Client: The target is 2-dehydro-3-deoxy-D-gluconate 5-dehydrogenase, or possibly one domain of it: MTSIFGHDLVMPYSASKGGVVQLTKSLATAWAKDNIRVNSILPGWIETDLTEPLRTEESFRERYELISARIPHGRWGTPDDMAGTAVFLAASASDYVTGVSIPVDGGYVAF

The starting design is a 63-residue minibinder: SYEVTIINIKKLIKDENGREKYRLYLPIYKEDEEGYYEYEYELDEDDKVLERVRNIVLRVLNQ

A model of the two together, with the target as the first chain:
């Protein structure tokens, strides 16, 4: 059992992107009166160790090219591309922002 | 897809001088693991706190 700001919270052990969207909304609305904001970041296709085989192995070449062609920004993201939004959501500049899930994906889901 | 998501949970509190502070929790969901980060900071006086948030995100996502 995890206590977050004096609340006994059972965070799910794992969650899909759809599950995170709903969790974000539920927690944000439930905790707004306690001055708690809850938002989430939904990264797109990011260059990480997890995606490295997809980006480099010949057996995945066609899939890699199809994914890459669908990113309007014209490149895969990096972990550094996610950090700015995380900082914004942690800062006072986002004080009136709550309950949203923000895709940081170079336009992928809008395309 | 290889899903990673970051939940940013922050609480606005006031200190004894009326200054606003944030306490921060950063649950991060990956396919094989999850991690939680809690951080308390004052935005106006400690830009090192925001640098720490950036570094946590970079560290977890570079795995």
């Amino acid at each position: 059992m995890t206590s977050i700001f004096g609340h006994d919270l059972v965070m799910p052990y794992s969650a899909s992107k759809g599950g995170v969207v709903q969790l974000t909304k539920s927690l944000a609305t439930a905790w707004a009166k306690d001055n708690i904001r809850v938002n989430s970041i939904l990264p797109g296709w990011i260059e990480t160790d997890l995606t490295e085989p997809l980006r480099t192995e010949e057996s995945f070449r066609e899939r890699y090219e199809l994914i890459s062609a669908r990113i309007p920004h014209g490149r895969w993201g990096t972990p550094d591309d996610m950090a700015g939004t995380a900082v914004f959501l942690a800062a006072s500049a986002s004080d009136y922002v709550t309950g949203v899930s923000i895709p940081v994906d170079g336009g992928y889901v809008a395309f | 897809s290889y899903e990673v998501t970051i939940i940013n949970i922050k609480k606005l509190i006031k200190d004894e001088n009326g200054r606003e502070k944030y306490r921060l929790y950063l649950p991060i969901y990956k396919e094989d693991e999850e991690g939680y980060y809690e951080y308390e900071y004052e935005l106006d006086e400690d830009d090192k706190v925001l640098e720490r948030v950036r570094n946590i995100v970079l560290r977890v996502l570079n795995q």

Where does it sit?

Consultant: Its first strand pairs with the target strand running from Arg37 to Ile41. Its helix lies against the target's helical stretch from Pro79 to Ala90, and its second strand faces the target's N-terminal loop. All the structures and binding changes here are computed, and none is confirmed by measurement.

Client: Binder Tyr25, in the second strand, rests against target Thr2 and Ile4. I'm worried Y25K might wreck binding. Should I be?

Consultant: Yes, binding is predicted to worsen. The lysine hydrogen-bonds to the backbone of target Ser3 and touches Ile4 and Phe5, but a flexible, charged chain probably covers this greasy patch less well than a ring. Tyr25 stays.

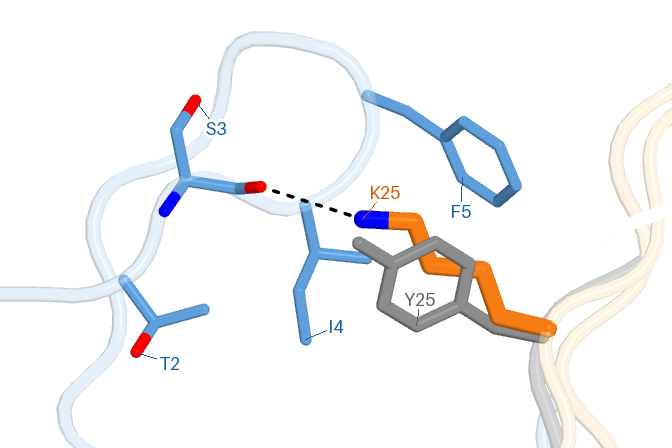
Y25K beside target Thr2, Ser3, Ile4 and Phe5, with the old side chain gray, the new one orange and the target's residues blue. Here and below, any dashes link polar atoms that lie close in one sampled model; only those that persist from model to model count as bonds in the text.

Client: In the same strand, Arg23 lies against target Phe5. Does R23V compromise recognition of the target?

Consultant: No, predicted recognition is about the same. Valine touches target Ile4 instead, and binder Tyr25 picks up Phe5, so one nonpolar contact seems to replace another. The swap isn't kept.

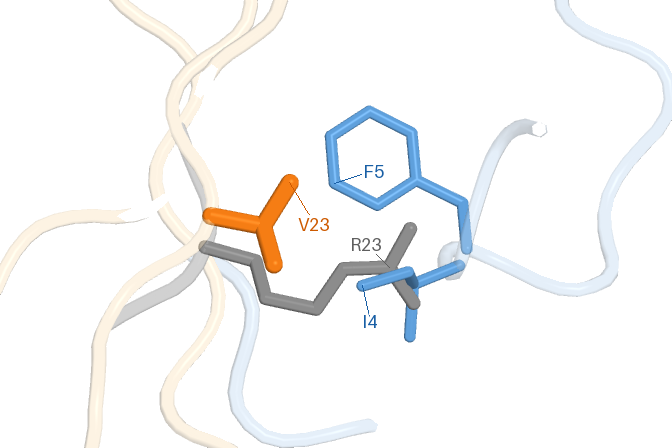
R23V with target Ile4 and Phe5.

Client: Lys10, in the first strand, pairs backbone to backbone with target Arg37, touches Leu89 and Ala90, and hydrogen-bonds to Ser94 and the backbones of Leu89 and Ala91. Is K10P harmful or helpful to the complex?

Consultant: Very harmful, by prediction, and the mutant has no reliable placement on the target. Proline lacks a backbone amide hydrogen and fits strands poorly, so it probably disrupts the pairing while also removing lysine's reach. We keep Lys10.

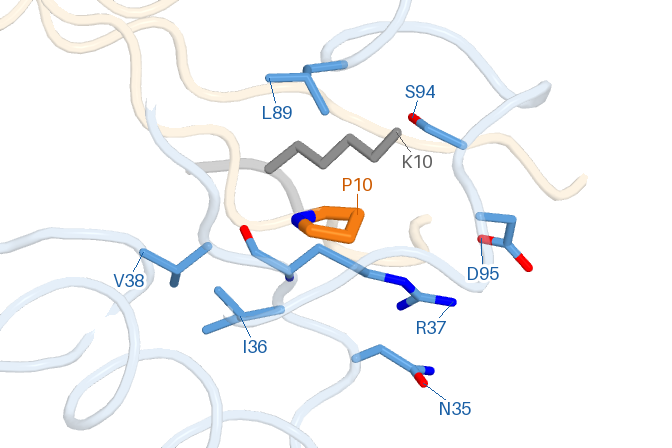
K10P laid onto the earlier design's pose, near target Arg37, Leu89, Ser94 and Asp95.

Client: Val53, in the binder's helix, sits against target Ala86 and Val87. Does the V53S mutant still hold onto the target as well as before?

Consultant: No, it is expected to hold on far less well, and where it would dock is uncertain. Serine is smaller and polar, so it likely leaves a gap and an unpaired hydroxyl between the nonpolar helix faces. Val53 stays.

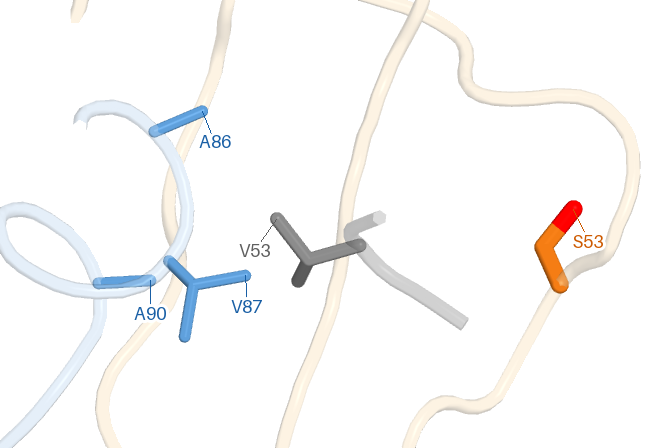
V53S laid onto the earlier design's pose, with target Ala86, Val87 and Ala90.

Client: Ile9, in the first strand, nestles among target Ile4, Phe5, Trp31 and Val38. I'm thinking about I9T. Worth it?

Consultant: Probably not; binding is predicted to fall sharply, with no dependable pose. Threonine keeps the branched shape that strands like, so the likely trouble is less bulk and a hydroxyl in an oily pocket. We keep Ile9.

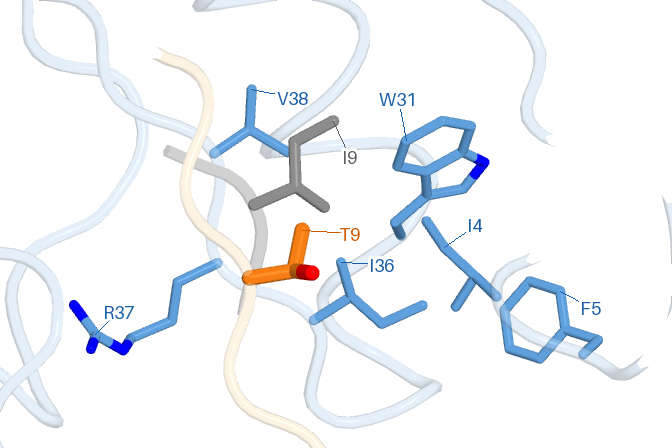
I9T among target Ile4, Phe5, Trp31 and Val38.

Client: Glu40, in the third strand, has no consistent contact with the target. How would you describe the impact of E40R on binding?

Consultant: Strongly positive, the predictions say. Arginine hydrogen-bonds to target Thr2. Elsewhere, binder Leu50 gains target Ala90, while binder Ser1 and Glu34 lose their contacts. The benefit could come from the new bond, from shedding a negative charge or from that resettling. This mutant becomes the working design.

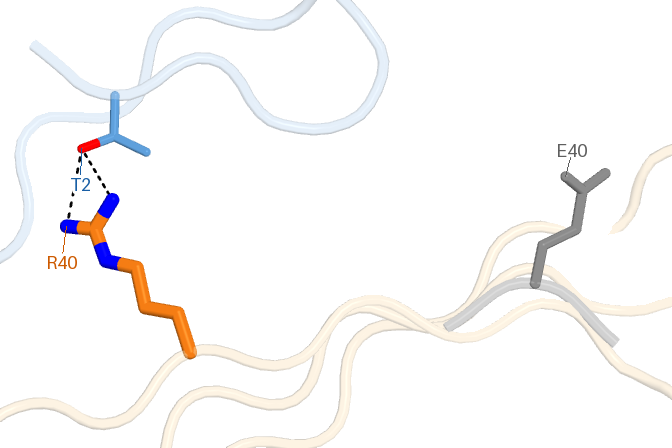
E40R and target Thr2, with the old binder laid onto the new pose.

Client: Ile7, in the first strand, touches target Val20. Should I worry that I7R might wreck binding?

Consultant: Yes, predicted binding drops. Arginine lies against target Val38 and hydrogen-bonds to Ser40, while binder Ile9 loses target Phe5. One new bond probably can't repay the cost of tucking a charge into a largely nonpolar spot. Ile7 stays.

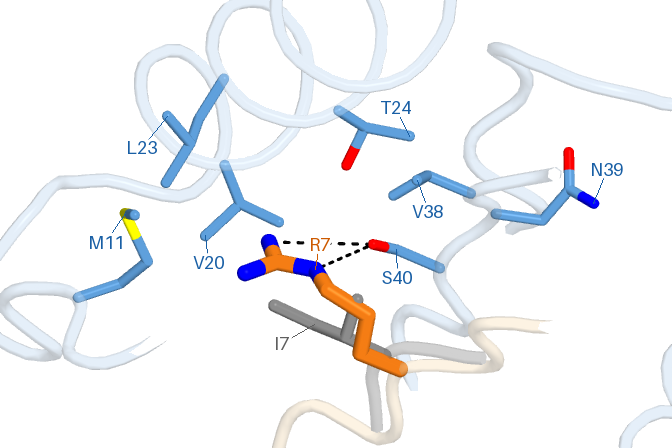
I7R with target Val20, Val38 and Ser40.

Client: Leu24, in the second strand, leans on target Ala90. Does L24G compromise recognition?

Consultant: Yes, severely, according to the prediction. Glycine only grazes target Phe5, and binder Leu50 also loses Ala90. Removing the side chain likely opens a cavity, and glycine's flexibility may loosen the binder's own sheet. We keep Leu24.

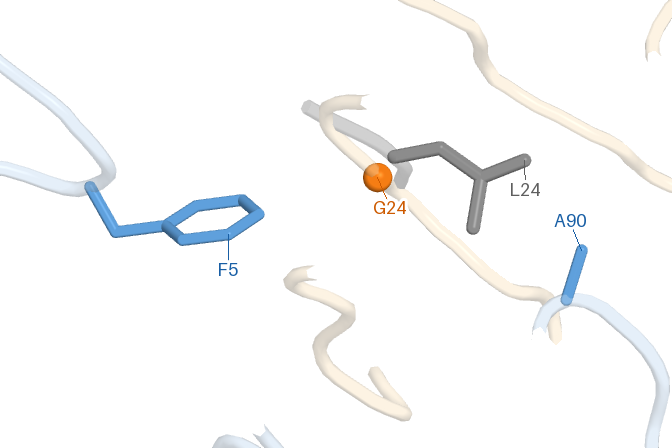
L24G with target Phe5 and Ala90.

Client: Asn8, in the first strand, pairs with the backbone of target Asn39, hydrogen-bonds to the backbone of Ala86 and touches Leu89. Is N8L harmful or helpful?

Consultant: It is predicted to help. Leucine keeps the strand pairing and gives up the bond to target Ala86, but rests on both Leu89 and Ala90. Nonpolar packing appears to be worth more here than that hydrogen bond. N8L joins E40R in the working design.

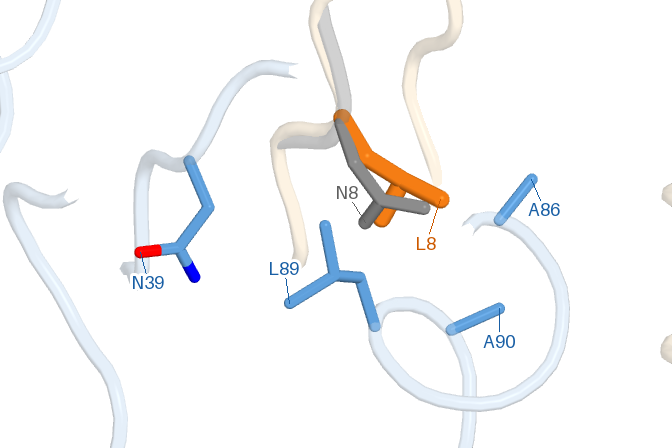
N8L with target Asn39, Ala86, Leu89 and Ala90.

Client: Pro27, in the second strand, starts out on target Met11 but has no lasting contact in the working design. Does the P27Y mutant hold on as well as before?

Consultant: Yes, and the prediction is that it holds better. Tyrosine settles against target Ile4 and Leu9. Elsewhere, binder Lys10 gains a salt bridge with target Asp95, though binder Ile9 loses Phe5 and Trp31. The ring may fill unused space, and removing proline may steady the strand. P27Y goes into the working design.

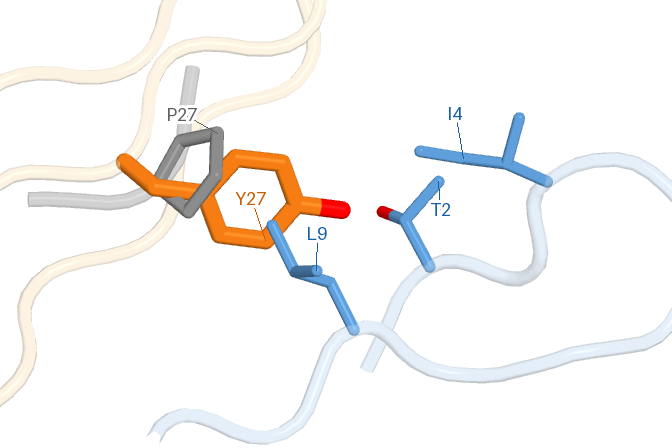
P27Y with target Thr2, Ile4 and Leu9.

Client: Binder Arg40 now hydrogen-bonds to the backbone of target Leu9. Is R40H worth it?

Consultant: Not for binding; little change is expected. Histidine merely brushes target Met1, Asp8 and Leu9, so arginine's hydrogen bond looks dispensable. The earlier gain may owe more to removing glutamate, perhaps because target Asp8 is nearby. Arg40 stays.

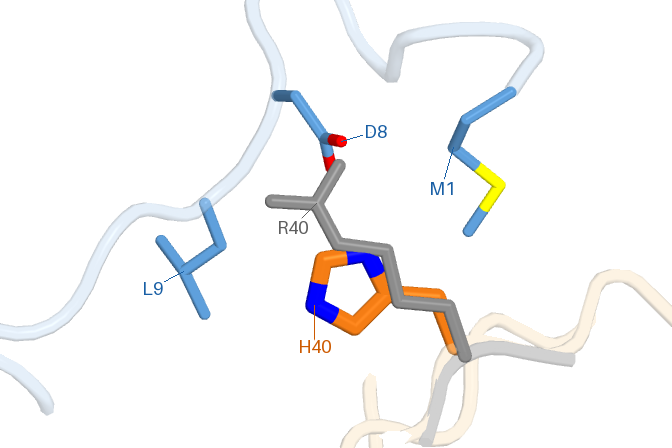
R40H with target Met1, Asp8 and Leu9.

Client: Leu12, in the first strand, touches target Asn35 and pairs with its backbone. How would you describe the impact of L12M?

Consultant: Negligible, by prediction. Methionine keeps both interactions, as you might expect from a similarly sized nonpolar residue. We keep Leu12.

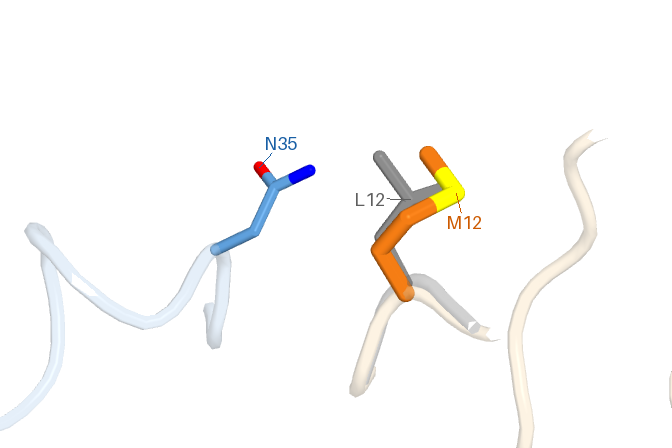
L12M beside target Asn35.

Client: Glu3, early in the first strand, makes only glancing contact with target Lys17. I'm worried E3R might wreck binding. Should I be?

Consultant: No, predicted binding hardly moves. Arginine hydrogen-bonds to the backbone of target Ala15 and touches Ser16. With either charge tolerated, this position probably contributes little. The swap isn't kept.

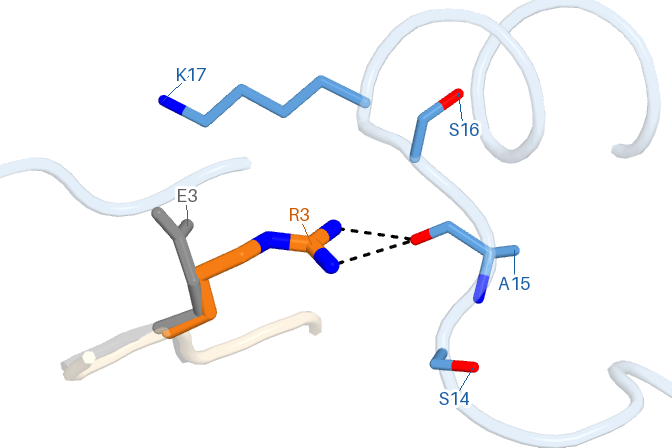
E3R with target Ala15, Ser16 and Lys17.

Client: Tyr2, in the binder's opening loop, lies on target Trp45, Leu50 and Thr51. Does Y2W compromise recognition?

Consultant: No, recognition is expected to be much the same. Tryptophan keeps target Leu50 and trades the others for Leu54, so the larger ring seems to relocate the packing without improving it. Tyr2 stays.

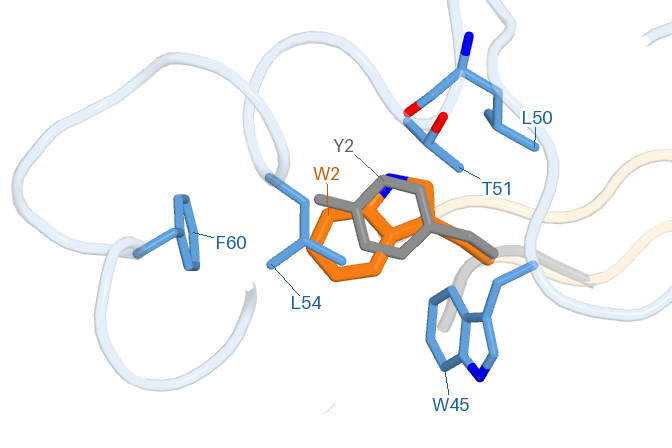
Y2W with target Trp45, Leu50, Thr51 and Leu54.

Client: Binder Tyr27 rests on target Ile4 and Leu9. Is Y27H harmful or helpful?

Consultant: Neither; the prediction is roughly neutral. Histidine keeps target Leu9 but not Ile4, and binder Glu3 gains a salt bridge with target Lys17. A smaller ring appears sufficient, so the Ile4 contact is unlikely to explain tyrosine's advantage over proline by itself. We keep Tyr27.

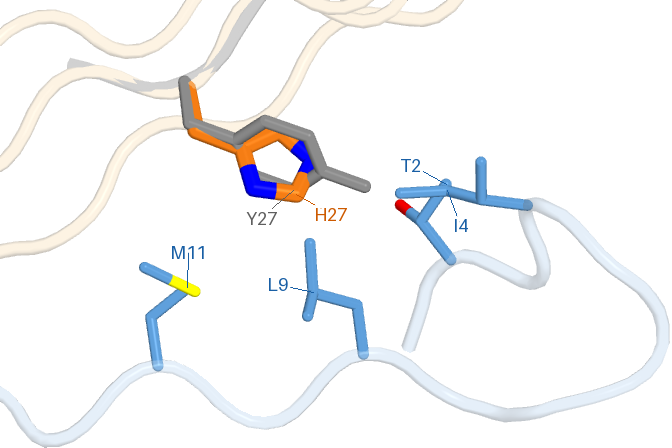
Y27H with target Ile4, Leu9 and Met11.

Client: Back to binder Leu12, paired with and touching target Asn35. Does the L12V mutant hold on as well?

Consultant: Yes, about as well in the model. Valine preserves the pairing and the contact. Since leucine, methionine and valine all serve, the backbone probably matters more here than the side chain's shape. Leu12 stays.

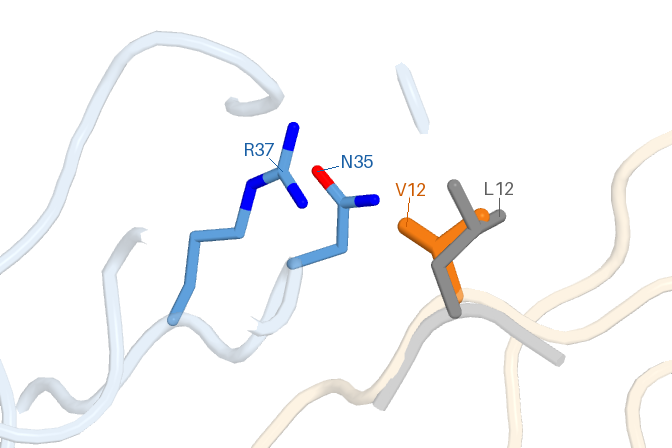
L12V with target Asn35 and Arg37.

Client: Tyr29, in the second strand, touches target Met11. I'm considering Y29T. Worth it?

Consultant: Not for binding, which is predicted to stay level. Threonine makes no persistent contact with the target, suggesting that this ring adds little. The working design is unchanged.

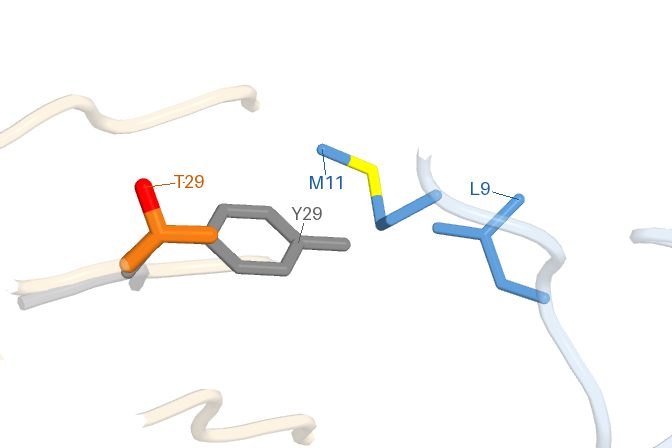
Y29T with target Leu9 and Met11.

Client: Gln63, at the binder's C-terminus, just skims target Asp49. What is the impact of Q63D?

Consultant: Negligible, the prediction suggests. Aspartate has no regular contact with the target. A mobile chain end can presumably turn away from the like charge at little cost. Gln63 stays.

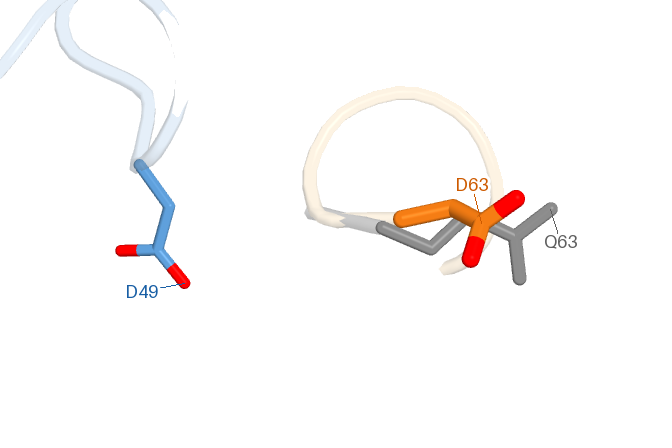
Q63D near target Asp49.

Client: Y27F takes the hydroxyl off binder Tyr27, which sits on target Ile4 and Leu9. Should I worry about binding?

Consultant: No, the swap is predicted to leave it alone. Phenylalanine touches the same residues, so the hydroxyl seems unnecessary. Tyrosine, histidine and phenylalanine all fit the idea that a ring, or simply the absence of proline, helps here. We keep Tyr27.

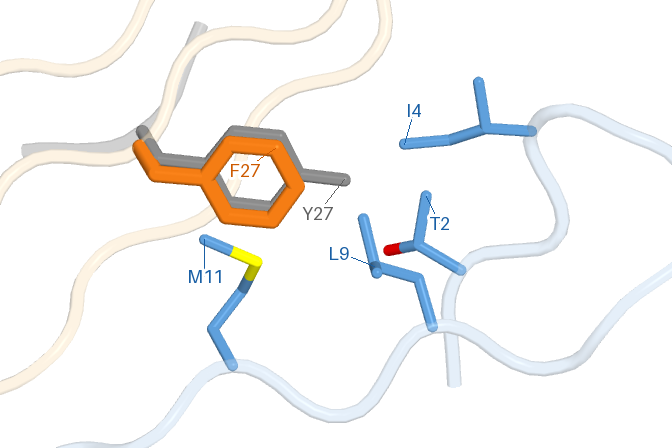
Y27F with target Ile4, Leu9 and Met11.

Client: So which design comes out best?

Consultant: The one carrying N8L+P27Y+E40R, which has a confidently modelled interface and is predicted to bind far better than the start: SYEVTIILIKKLIKDENGREKYRLYLYIYKEDEEGYYEYRYELDEDDKVLERVRNIVLRVLNQ

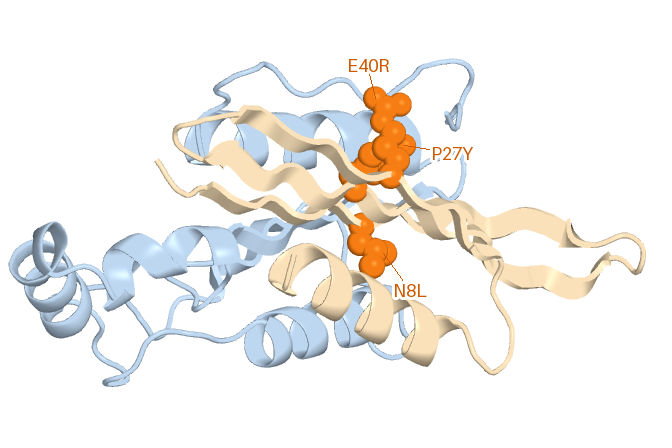
The whole final complex, with the target pale blue, the binder pale orange and the side chains that differ from the start as orange spheres.

Client: What does this target want from a binder?

Consultant: The predictions favor an unbroken strand pairing with nonpolar packing on both sides. Binder residues 6, 8, 10 and 12 pair with target Ile41, Asn39, Arg37 and Asn35, and Lys10 also reaches target Asp95.

On one side, binder Leu8, Leu24 and Val53 gather around target Ala90, and each does better in the predictions than the polar or tiny alternative. The binder's helix extends that surface with Leu50, Val57, Leu58 and Leu61, plus a salt bridge from Arg54 to target Asp80, though no swap tests those.

On the other side, the predictions favor isoleucine at binder positions 7 and 9, tyrosine at 25 and a ring at 27, against target Met11, Val38, Ile4 and Leu9. At binder position 40 they prefer arginine or histidine to glutamate. Positions 2, 3, 12, 23, 29 and 63 tolerate the swaps tried.

They argue against proline in the pairing strand, glycine at 24, hydroxyls at 9 or 53, and long, positively charged side chains at 7 or 25, even when those bring a new hydrogen bond.